# A nanobody against a sigma factor's helical surface

How do you grip a helical surface where greasy side chains lie right beside charged ones? A binder has to cover the former without burying the latter unpaired. That was the problem posed by our target, a Sigma-70 family RNA polymerase sigma factor from Micromonosporaceae, or possibly one domain of it.

The target sequence: MVTADAADPHSRPRFEEQQALTDLLAGLSDERREAFVVTQVLGLSYAEAAEVCECPVGTIRSRVARAREDLVTAMSHPAARVS

The starting nanobody, of 126 residues: QVQLVESGGGLVQAGDSLRLSCAASGRTDSIAGMAWFRQAPGKEREFVAAIILSRGSTYYADSVRGRFTISKDNAKNTVNLRMNSLKSEDTAIYYCAASWLRSRALIRLPRAYQYWGQGTQVTVSS

Backbone model:
């Protein structure tokens, strides 16, 4: 008798998309990456981020804006190297 | 792209010492902090110790301060945890973690760490 209980390999959330974000974030400058992660990934307000990063709120706002620009650029050139 | 490998766990008697090591490989130039966390059965993962790599600043949970020492090997991307005066309450899986973040306010939070090892078991018998 042939067993036929092989599970249908339904798709799972693709972790390649999470790894792609991680790779892109690793390419940012230290300050921009930190500001982006604490606000956009960890969910701190800009005021809270300013406190933990020990910089003015305006600096957090500009670092996040620059991080977004860097990420858009990196997504437009996915073969770009990060070293 | 950053891999963390823990070693040094084992079974010891109360009062003994152990040294855990965590080797980081891959794209490690973005790593700003490394830490040890632990998780006992039925409990939440808890902070043990952390080091900010650029300055060498160290931070400890109250429960281990004075008994545990975190240090960085200057020649390697390796962080060690020397554990002295071990107690049965120290029994747990110990995890190495690495973070992009330099903020000491966040260094105790597991959510602040982007890379995790698979863990090494430490068991302290009385």
């Amino acid at each position: 008798m042939v067993t036929a209980d092989a599970a249908d390999p339904h798709s799972r959330p693709r972790f390649e998309e999470q790894q792609a974000l991680t790779d892109l974030l690793a390419g940012l400058s230290d300050e921009r990456r930190e500001a982006f992660v604490v606000t956009q990934v960890l969910g701190l307000s800009y005021a809270e981020a300013a406190e933990v990063c020990e910089c003015p709120v305006g600096t957090i706002r500009s670092r996040v804006a620059r991080a977004r620009e860097d990420l858009v650029t990196a997504m437009s050139h996915p073969a770009a190297r990060v070293s | 792209q950053v891999q963390l490998v823990e070693s040094g766990g084992g079974l010891v008697q109360a009062g003994d010492s152990l040294r855990l090591s965590c080797a980081a490989s891959g794209r490690t130039d973005s790593i700003a902090g490394m830490a040890w966390f632990r998780q006992a059965p039925g409990k939440e993962r808890e902070f043990v110790a952390a080091i900010i790599l650029s300055r060498g600043s160290t931070y400890y949970a109250d429960s281990v301060r004075g008994r545990f020492t975190i240090s960085k090997d200057n020649a390697k991307n390796t962080v060690n945890l020397r554990m002295n005066s071990l107690k049965s309450e120290d029994t747990a899986i110990y995890y190495c973690a690495a973070s992009w973040l330099r903020s000491r306010a966040l260094i105790r939070l597991p959510r602040a760490y982007q890379y995790w090892g698979q863990g090494t078991q430490v068991t302290v018998s009385s």

Every structure here was computed, and every change in binding was a model's judgment of the interface, not a measurement. Numbering ran sequentially along each chain, without an antibody scheme. Each trial mutated the best design so far, which I'll call the parent.

## The nonpolar face and its edge

We began in the binder's CDR3. As a variant of the parent, p.Leu101Lys was predicted to be a weaker binder. The leucine had rested against the target's Glu34, Val37 and Val38, whereas the lysine variant could not be placed with confidence. Despite the nearby glutamate, a charge was probably unwelcome against two valines. The parent stayed.

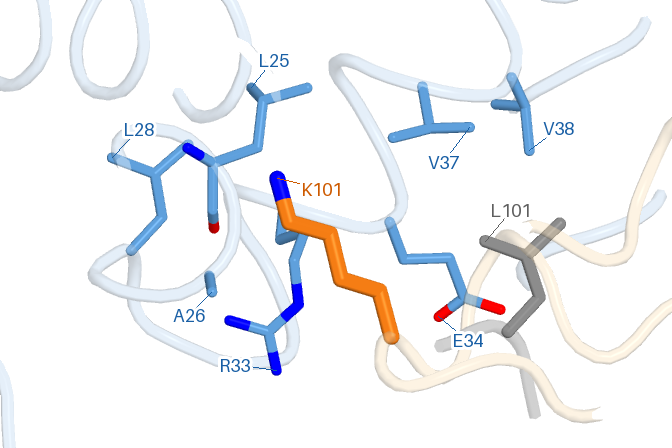
p.Leu101Lys overlaid on the parent's pose near Glu34, Val37 and Val38, with the old side chain gray, the new one orange and the target's residues blue. In every panel, a dashed line is a polar contact in that particular model; the text counts only contacts that most of the models share.

For the binder carrying p.Trp100Phe, the modelled association was favored over the parent's. This CDR3 tryptophan had covered the target's Thr22, Leu25, Ala26, Arg33 and Val37; phenylalanine kept only Thr22, Leu25 and Arg33. Perhaps the smaller ring let the binder settle differently, since its Arg27, Ser30 and Arg104 picked up the target's Ser83, Ala26 and Glu54, respectively. This became the parent.

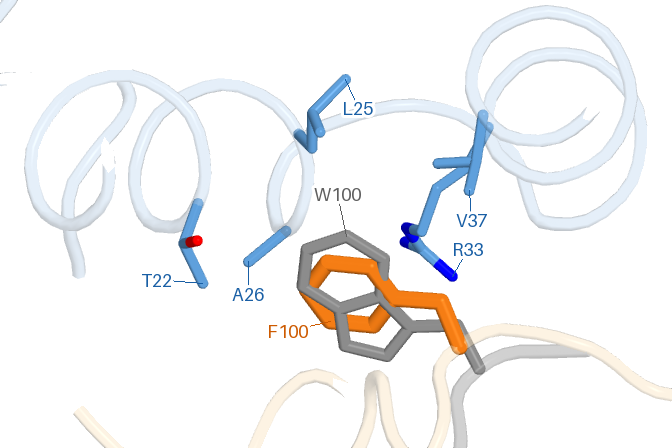
p.Trp100Phe with the target's Thr22, Leu25, Ala26, Arg33 and Val37.

In CDR1, p.Arg27Trp made predicted binding essentially no different. Arginine had leaned on the target's terminal Ser83 and hydrogen-bonded to its backbone, while tryptophan kept only the packing. A bond to a chain end, which is often mobile, may have been worth little. The parent was retained.

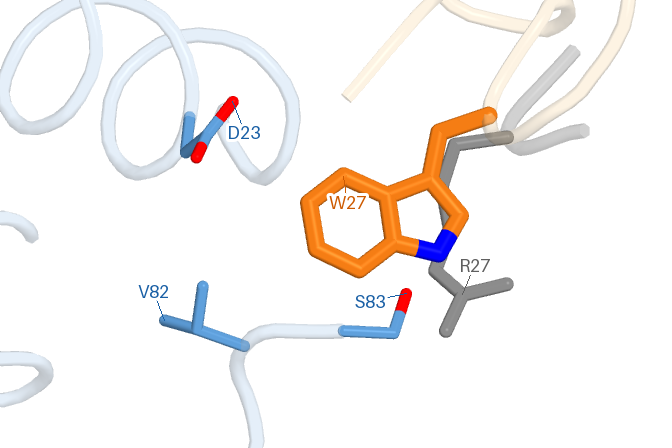
p.Arg27Trp with the target's Asp23, Val82 and Ser83.

Back in CDR3, p.Leu106Phe appeared to impair computed binding and was set aside. Leucine had touched the target's Val38 and Val52, and the ring added Leu42 and Leu44. Meanwhile, the binder's Arg111 shifted its backbone hydrogen bond from Leu42 to Val41, and Arg27 left Ser83. Wider coverage brought no benefit, though the contacts did not clearly explain the loss.

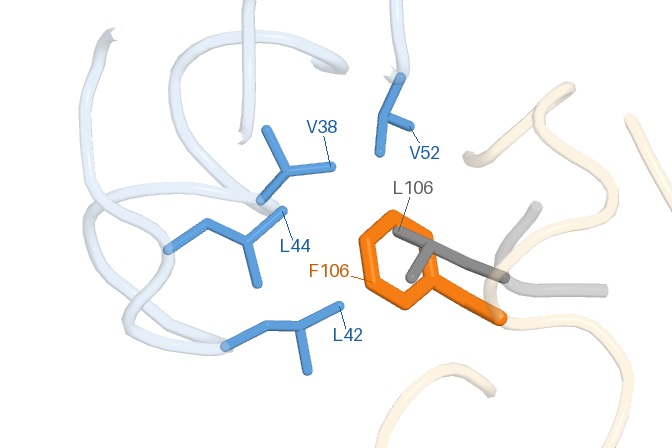
p.Leu106Phe with the target's Val38, Leu42, Leu44 and Val52.

## Around the target's Asp30 and Glu34

Introducing p.Ala32Lys in CDR1 and p.Arg102Lys in CDR3 greatly raised the predicted affinity, giving us a new parent. Alanine had lacked a steady partner, but Lys32 formed a salt bridge with the target's Asp30, despite lying near the positive Arg33. At 102, arginine's salt bridge and backbone hydrogen bond to Glu34 dwindled to a glancing contact. The new ion pair was a tempting explanation, but neither mutation was tested alone.

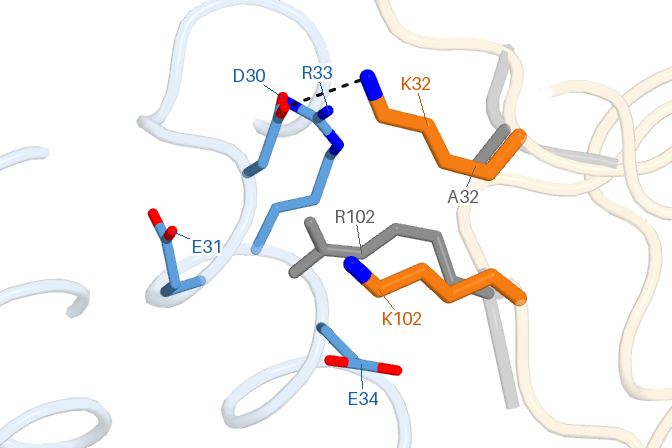
p.Ala32Lys and p.Arg102Lys with the target's Asp30, Glu31, Arg33 and Glu34.

The p.Leu101Val variant was expected to bind more weakly than this parent, and was dropped. Valine still met the target's Val37 and Val38 but no longer reached Glu34, and the binder's Ser30 lost a backbone hydrogen bond to Arg33. Being hydrophobic was apparently not enough here; reach seemed to matter too.

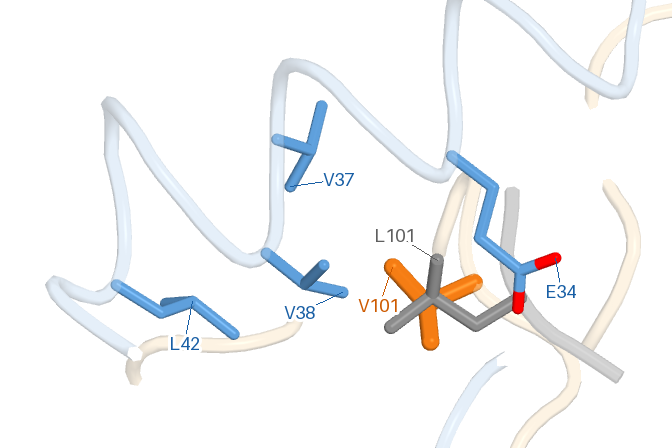
p.Leu101Val with the target's Glu34, Val37, Val38 and Leu42.

With p.Ser30Ala in CDR1 and p.Arg111Tyr in CDR3, the computed association was disfavored, so the parent stood. Alanine kept serine's contact with the target's Ala26 but merely packed against Arg33, where there had been a backbone hydrogen bond. Tyrosine likewise stayed against Leu42 without arginine's bond to its backbone. Either lost bond could have contributed.

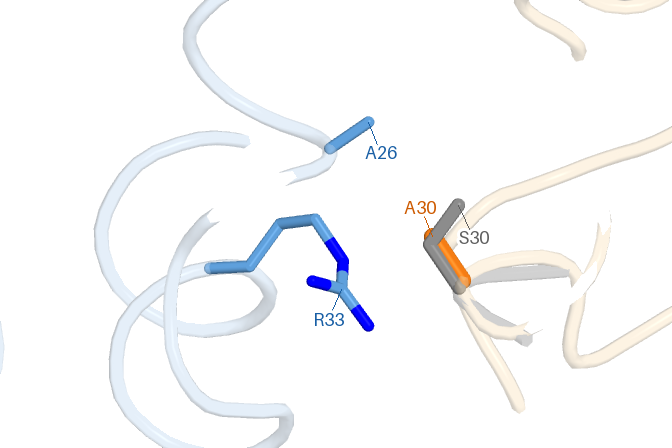
p.Ser30Ala with the target's Ala26 and Arg33.

In CDR3, p.Ser103Gly made predicted binding much weaker and was discarded. Serine had only brushed the target's Glu34 and Val52, and glycine held on to nothing. So small a change in contacts hardly explained the drop. Glycine's backbone freedom may have loosened the loop that carried most of the interface.

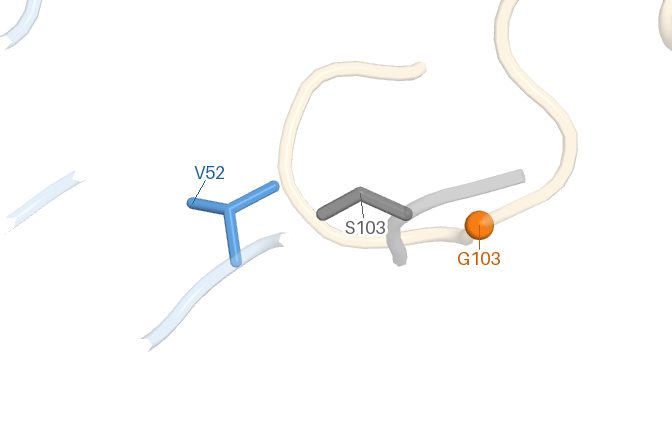
p.Ser103Gly with the target's Val52.

Together, p.Lys32His and p.Phe100Gln appeared to impair modelled binding severely, and neither was kept. Histidine, usually uncharged, replaced the salt bridge to the target's Asp30 with a hydrogen bond. Glutamine retained Arg33 but gave up the ring's contacts with Thr22, Leu25 and Ala26. The binder's Lys102 took over the pairing with Asp30, yet Leu101 lost Val38. The blame could not be divided between the two mutations.

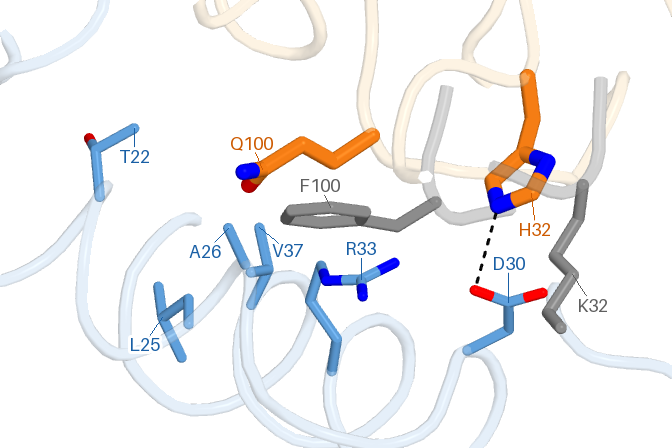
p.Lys32His and p.Phe100Gln with the target's Thr22, Leu25, Ala26, Asp30 and Arg33.

Introducing p.Ser103Gln raised the predicted affinity. Where serine had grazed the target's Glu34 and Val52, glutamine packed against both and hydrogen-bonded to Glu34. Its longer chain, ending in an amide, seemed suited to this boundary between a valine and an acid. The binder's Lys102 also gained a salt bridge to Glu34, Leu106 reached Leu42, and Gln114 met Thr22, although Ser30 lost its bond to Arg33. This became the parent.

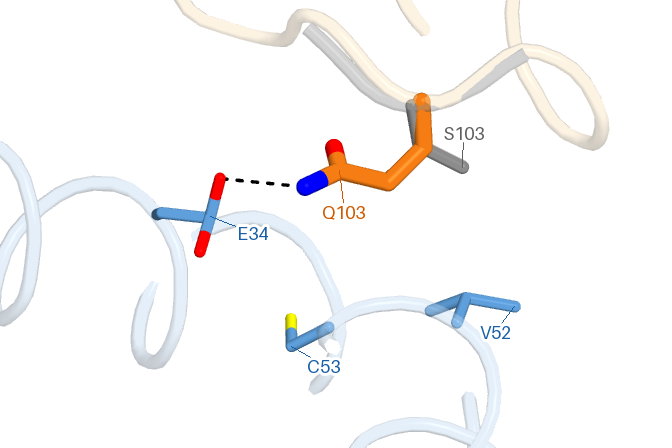
p.Ser103Gln with the target's Glu34, Val52 and Cys53.

As a variant of that parent, p.Lys102Ala was computed to be a weaker binder. The salt bridge to the target's Glu34 vanished, and alanine found no partner. With nothing else changing at the interface, the ion pair looked useful, and we kept lysine.

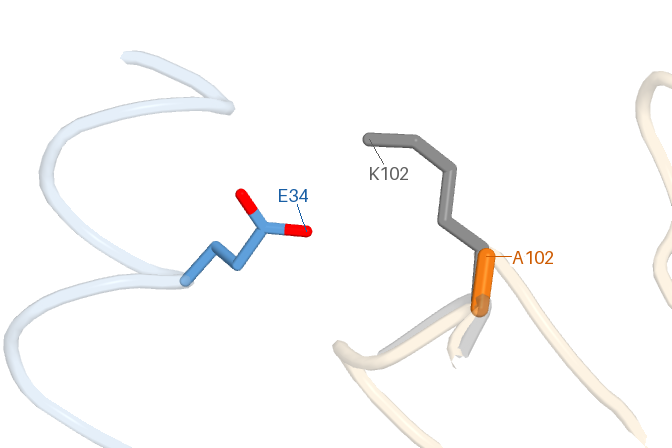
p.Lys102Ala with the target's Glu34.

## The valine and leucine patch, and the rim

For the binder carrying p.Leu101Met, the predicted association was less favorable than the parent's. Methionine kept the target's Glu34 and Val37 but missed Val38. Valine had fallen short on the other side, suggesting that leucine's length and branched tip together let it span all three. Leucine stayed.

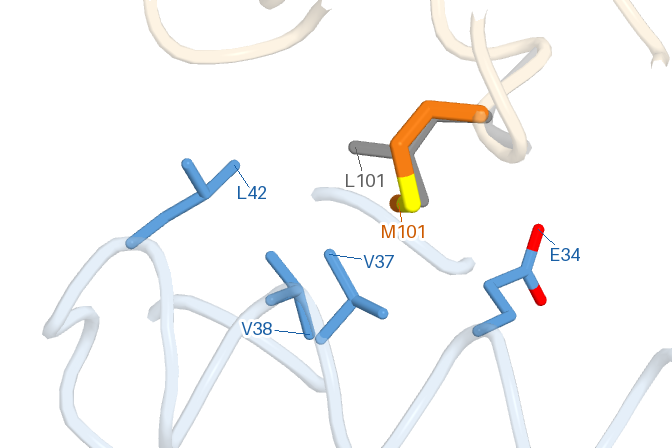
p.Leu101Met with the target's Glu34, Val37, Val38 and Leu42.

Combining p.Arg55Ser with p.Leu106Phe left modelled binding about the same, and the parent unchanged. Position 55, in CDR2, had no stable partner with either residue. At 106, the ring extended leucine's contacts with the target's Leu42 and Val52 to include Val38 and Leu44. Either both mutations were neutral or their effects cancelled.

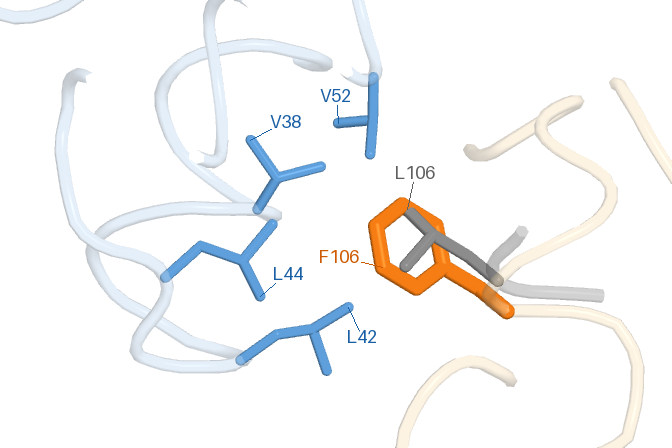
p.Leu106Phe, from the double mutant, with the target's Val38, Leu42, Leu44 and Val52.

On its own, p.Leu106Phe appeared to have no real effect on predicted binding, which argued against cancellation. The ring again covered the target's Val38, Leu42, Leu44 and Val52. The same mutation had been unfavorable in an earlier parent, so its cost seemed to depend on context. In neither setting did extra bulk help, and leucine remained.

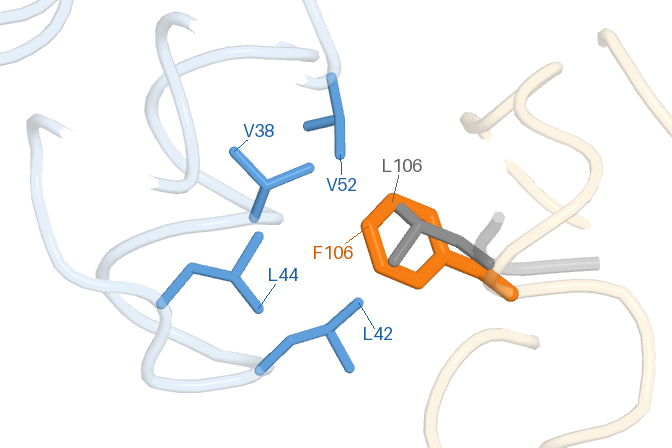
p.Leu106Phe alone with the target's Val38, Leu42, Leu44 and Val52.

Introducing p.Ser30Leu and p.Leu101Gly sharply lowered the expected affinity, and both were dropped. The parent's Ser30 had touched the target's Ala26, and its Leu101 had spanned Glu34, Val37 and Val38; the variant had no reliable pose. Removing that leucine was a plausible cause, given the other substitutions there, but added bulk at 30 could also have interfered.

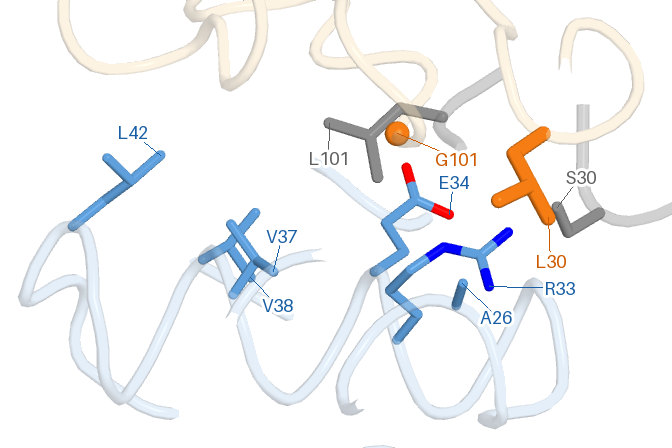
p.Ser30Leu and p.Leu101Gly with the target's Ala26, Arg33, Glu34, Val37 and Val38.

The CDR3 variant p.Ala105Lys was predicted to be about as effective a binder as the parent, and was not adopted. Alanine had made no lasting contact, whereas lysine formed a salt bridge with the target's Glu51. At the rim, where water competes for both charges, such a pair may have returned little.

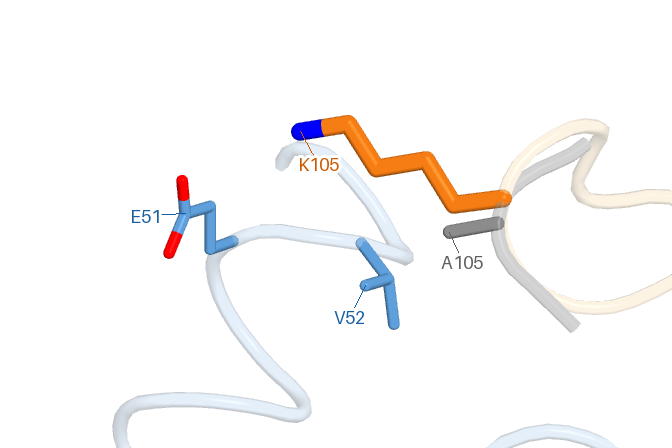
p.Ala105Lys with the target's Glu51 and Val52.

With p.Arg55Ser alone, the computed association was on par with the parent's, so arginine stayed. Neither residue engaged the target, consistent with a position outside the interface. The binder's Arg111 lost its hydrogen bond to the backbone of the target's Leu42 at no evident cost.

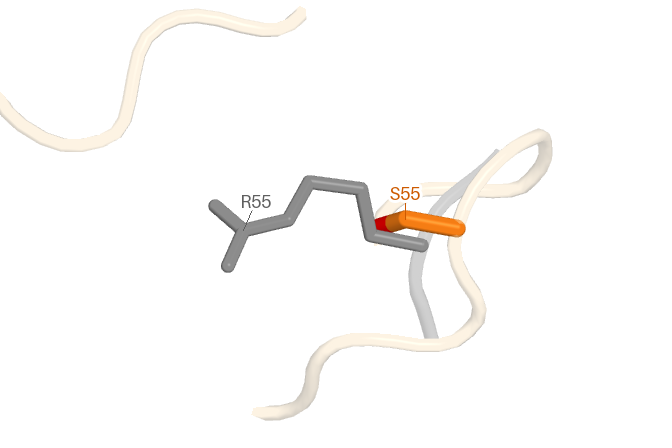
p.Arg55Ser, with no target residue close enough to be drawn.

The mutation p.Leu106Asp made predicted binding far weaker and was rejected. Leucine had sat against the target's Leu42 and Val52, but with aspartate the model settled on no trustworthy pose. A carboxylate there would presumably have shed water with no positive partner to compensate.

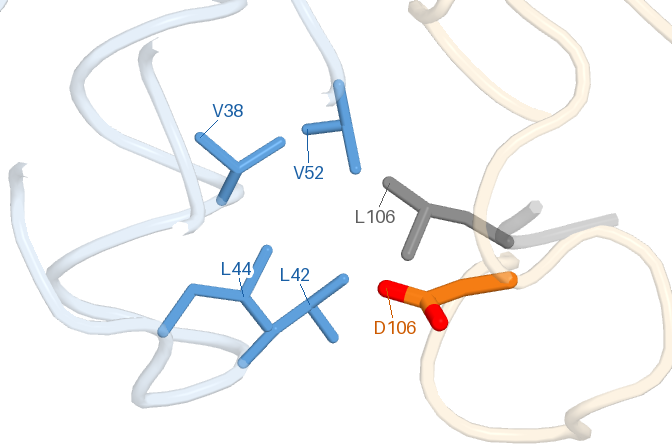
p.Leu106Asp overlaid on the parent's pose near the target's Val38, Leu42, Leu44 and Val52.

## The interface as a whole

The best design carried p.Ala32Lys, p.Trp100Phe, p.Arg102Lys and p.Ser103Gln. It was predicted to bind far better than the starting nanobody, with a confidently modelled interface.

Its sequence: QVQLVESGGGLVQAGDSLRLSCAASGRTDSIKGMAWFRQAPGKEREFVAAIILSRGSTYYADSVRGRFTISKDNAKNTVNLRMNSLKSEDTAIYYCAASFLKQRALIRLPRAYQYWGQGTQVTVSS

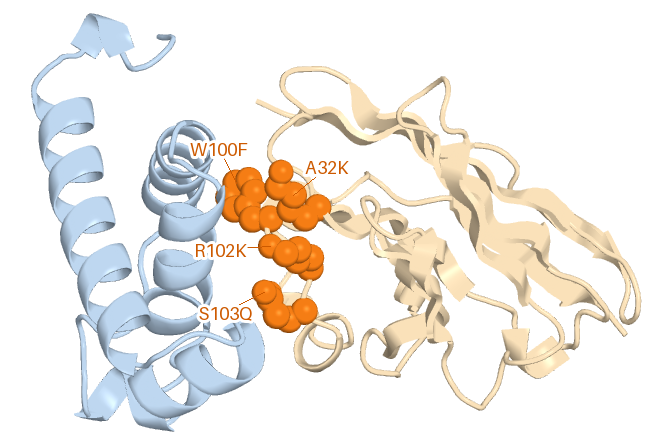
The whole final complex, with the target pale blue, the binder pale orange and the side chains that differ from the start as orange spheres.

So what did this target want? The predictions favored three fitted hydrophobes in the binder's CDR3. Phe100, preferred to tryptophan, lay over the target's Thr22, Leu25, Ala26 and Arg33. Leu101, preferred to every alternative tried, spanned Glu34, Val37 and Val38. Leu106 covered Leu42 and Val52, where phenylalanine was at best equivalent.

Beside these, the predictions favored long polar side chains facing the target's acids: the binder's Lys102 and Gln103 at Glu34, and Lys32 at Asp30, although that lysine's contribution was never isolated. They argued against charge at 101 or 106, a different shape at 101, and stripping the side chain from 102 or 103. The peripheral changes tried at 27, 55 and 105 offered no predicted gain, even when one added a salt bridge.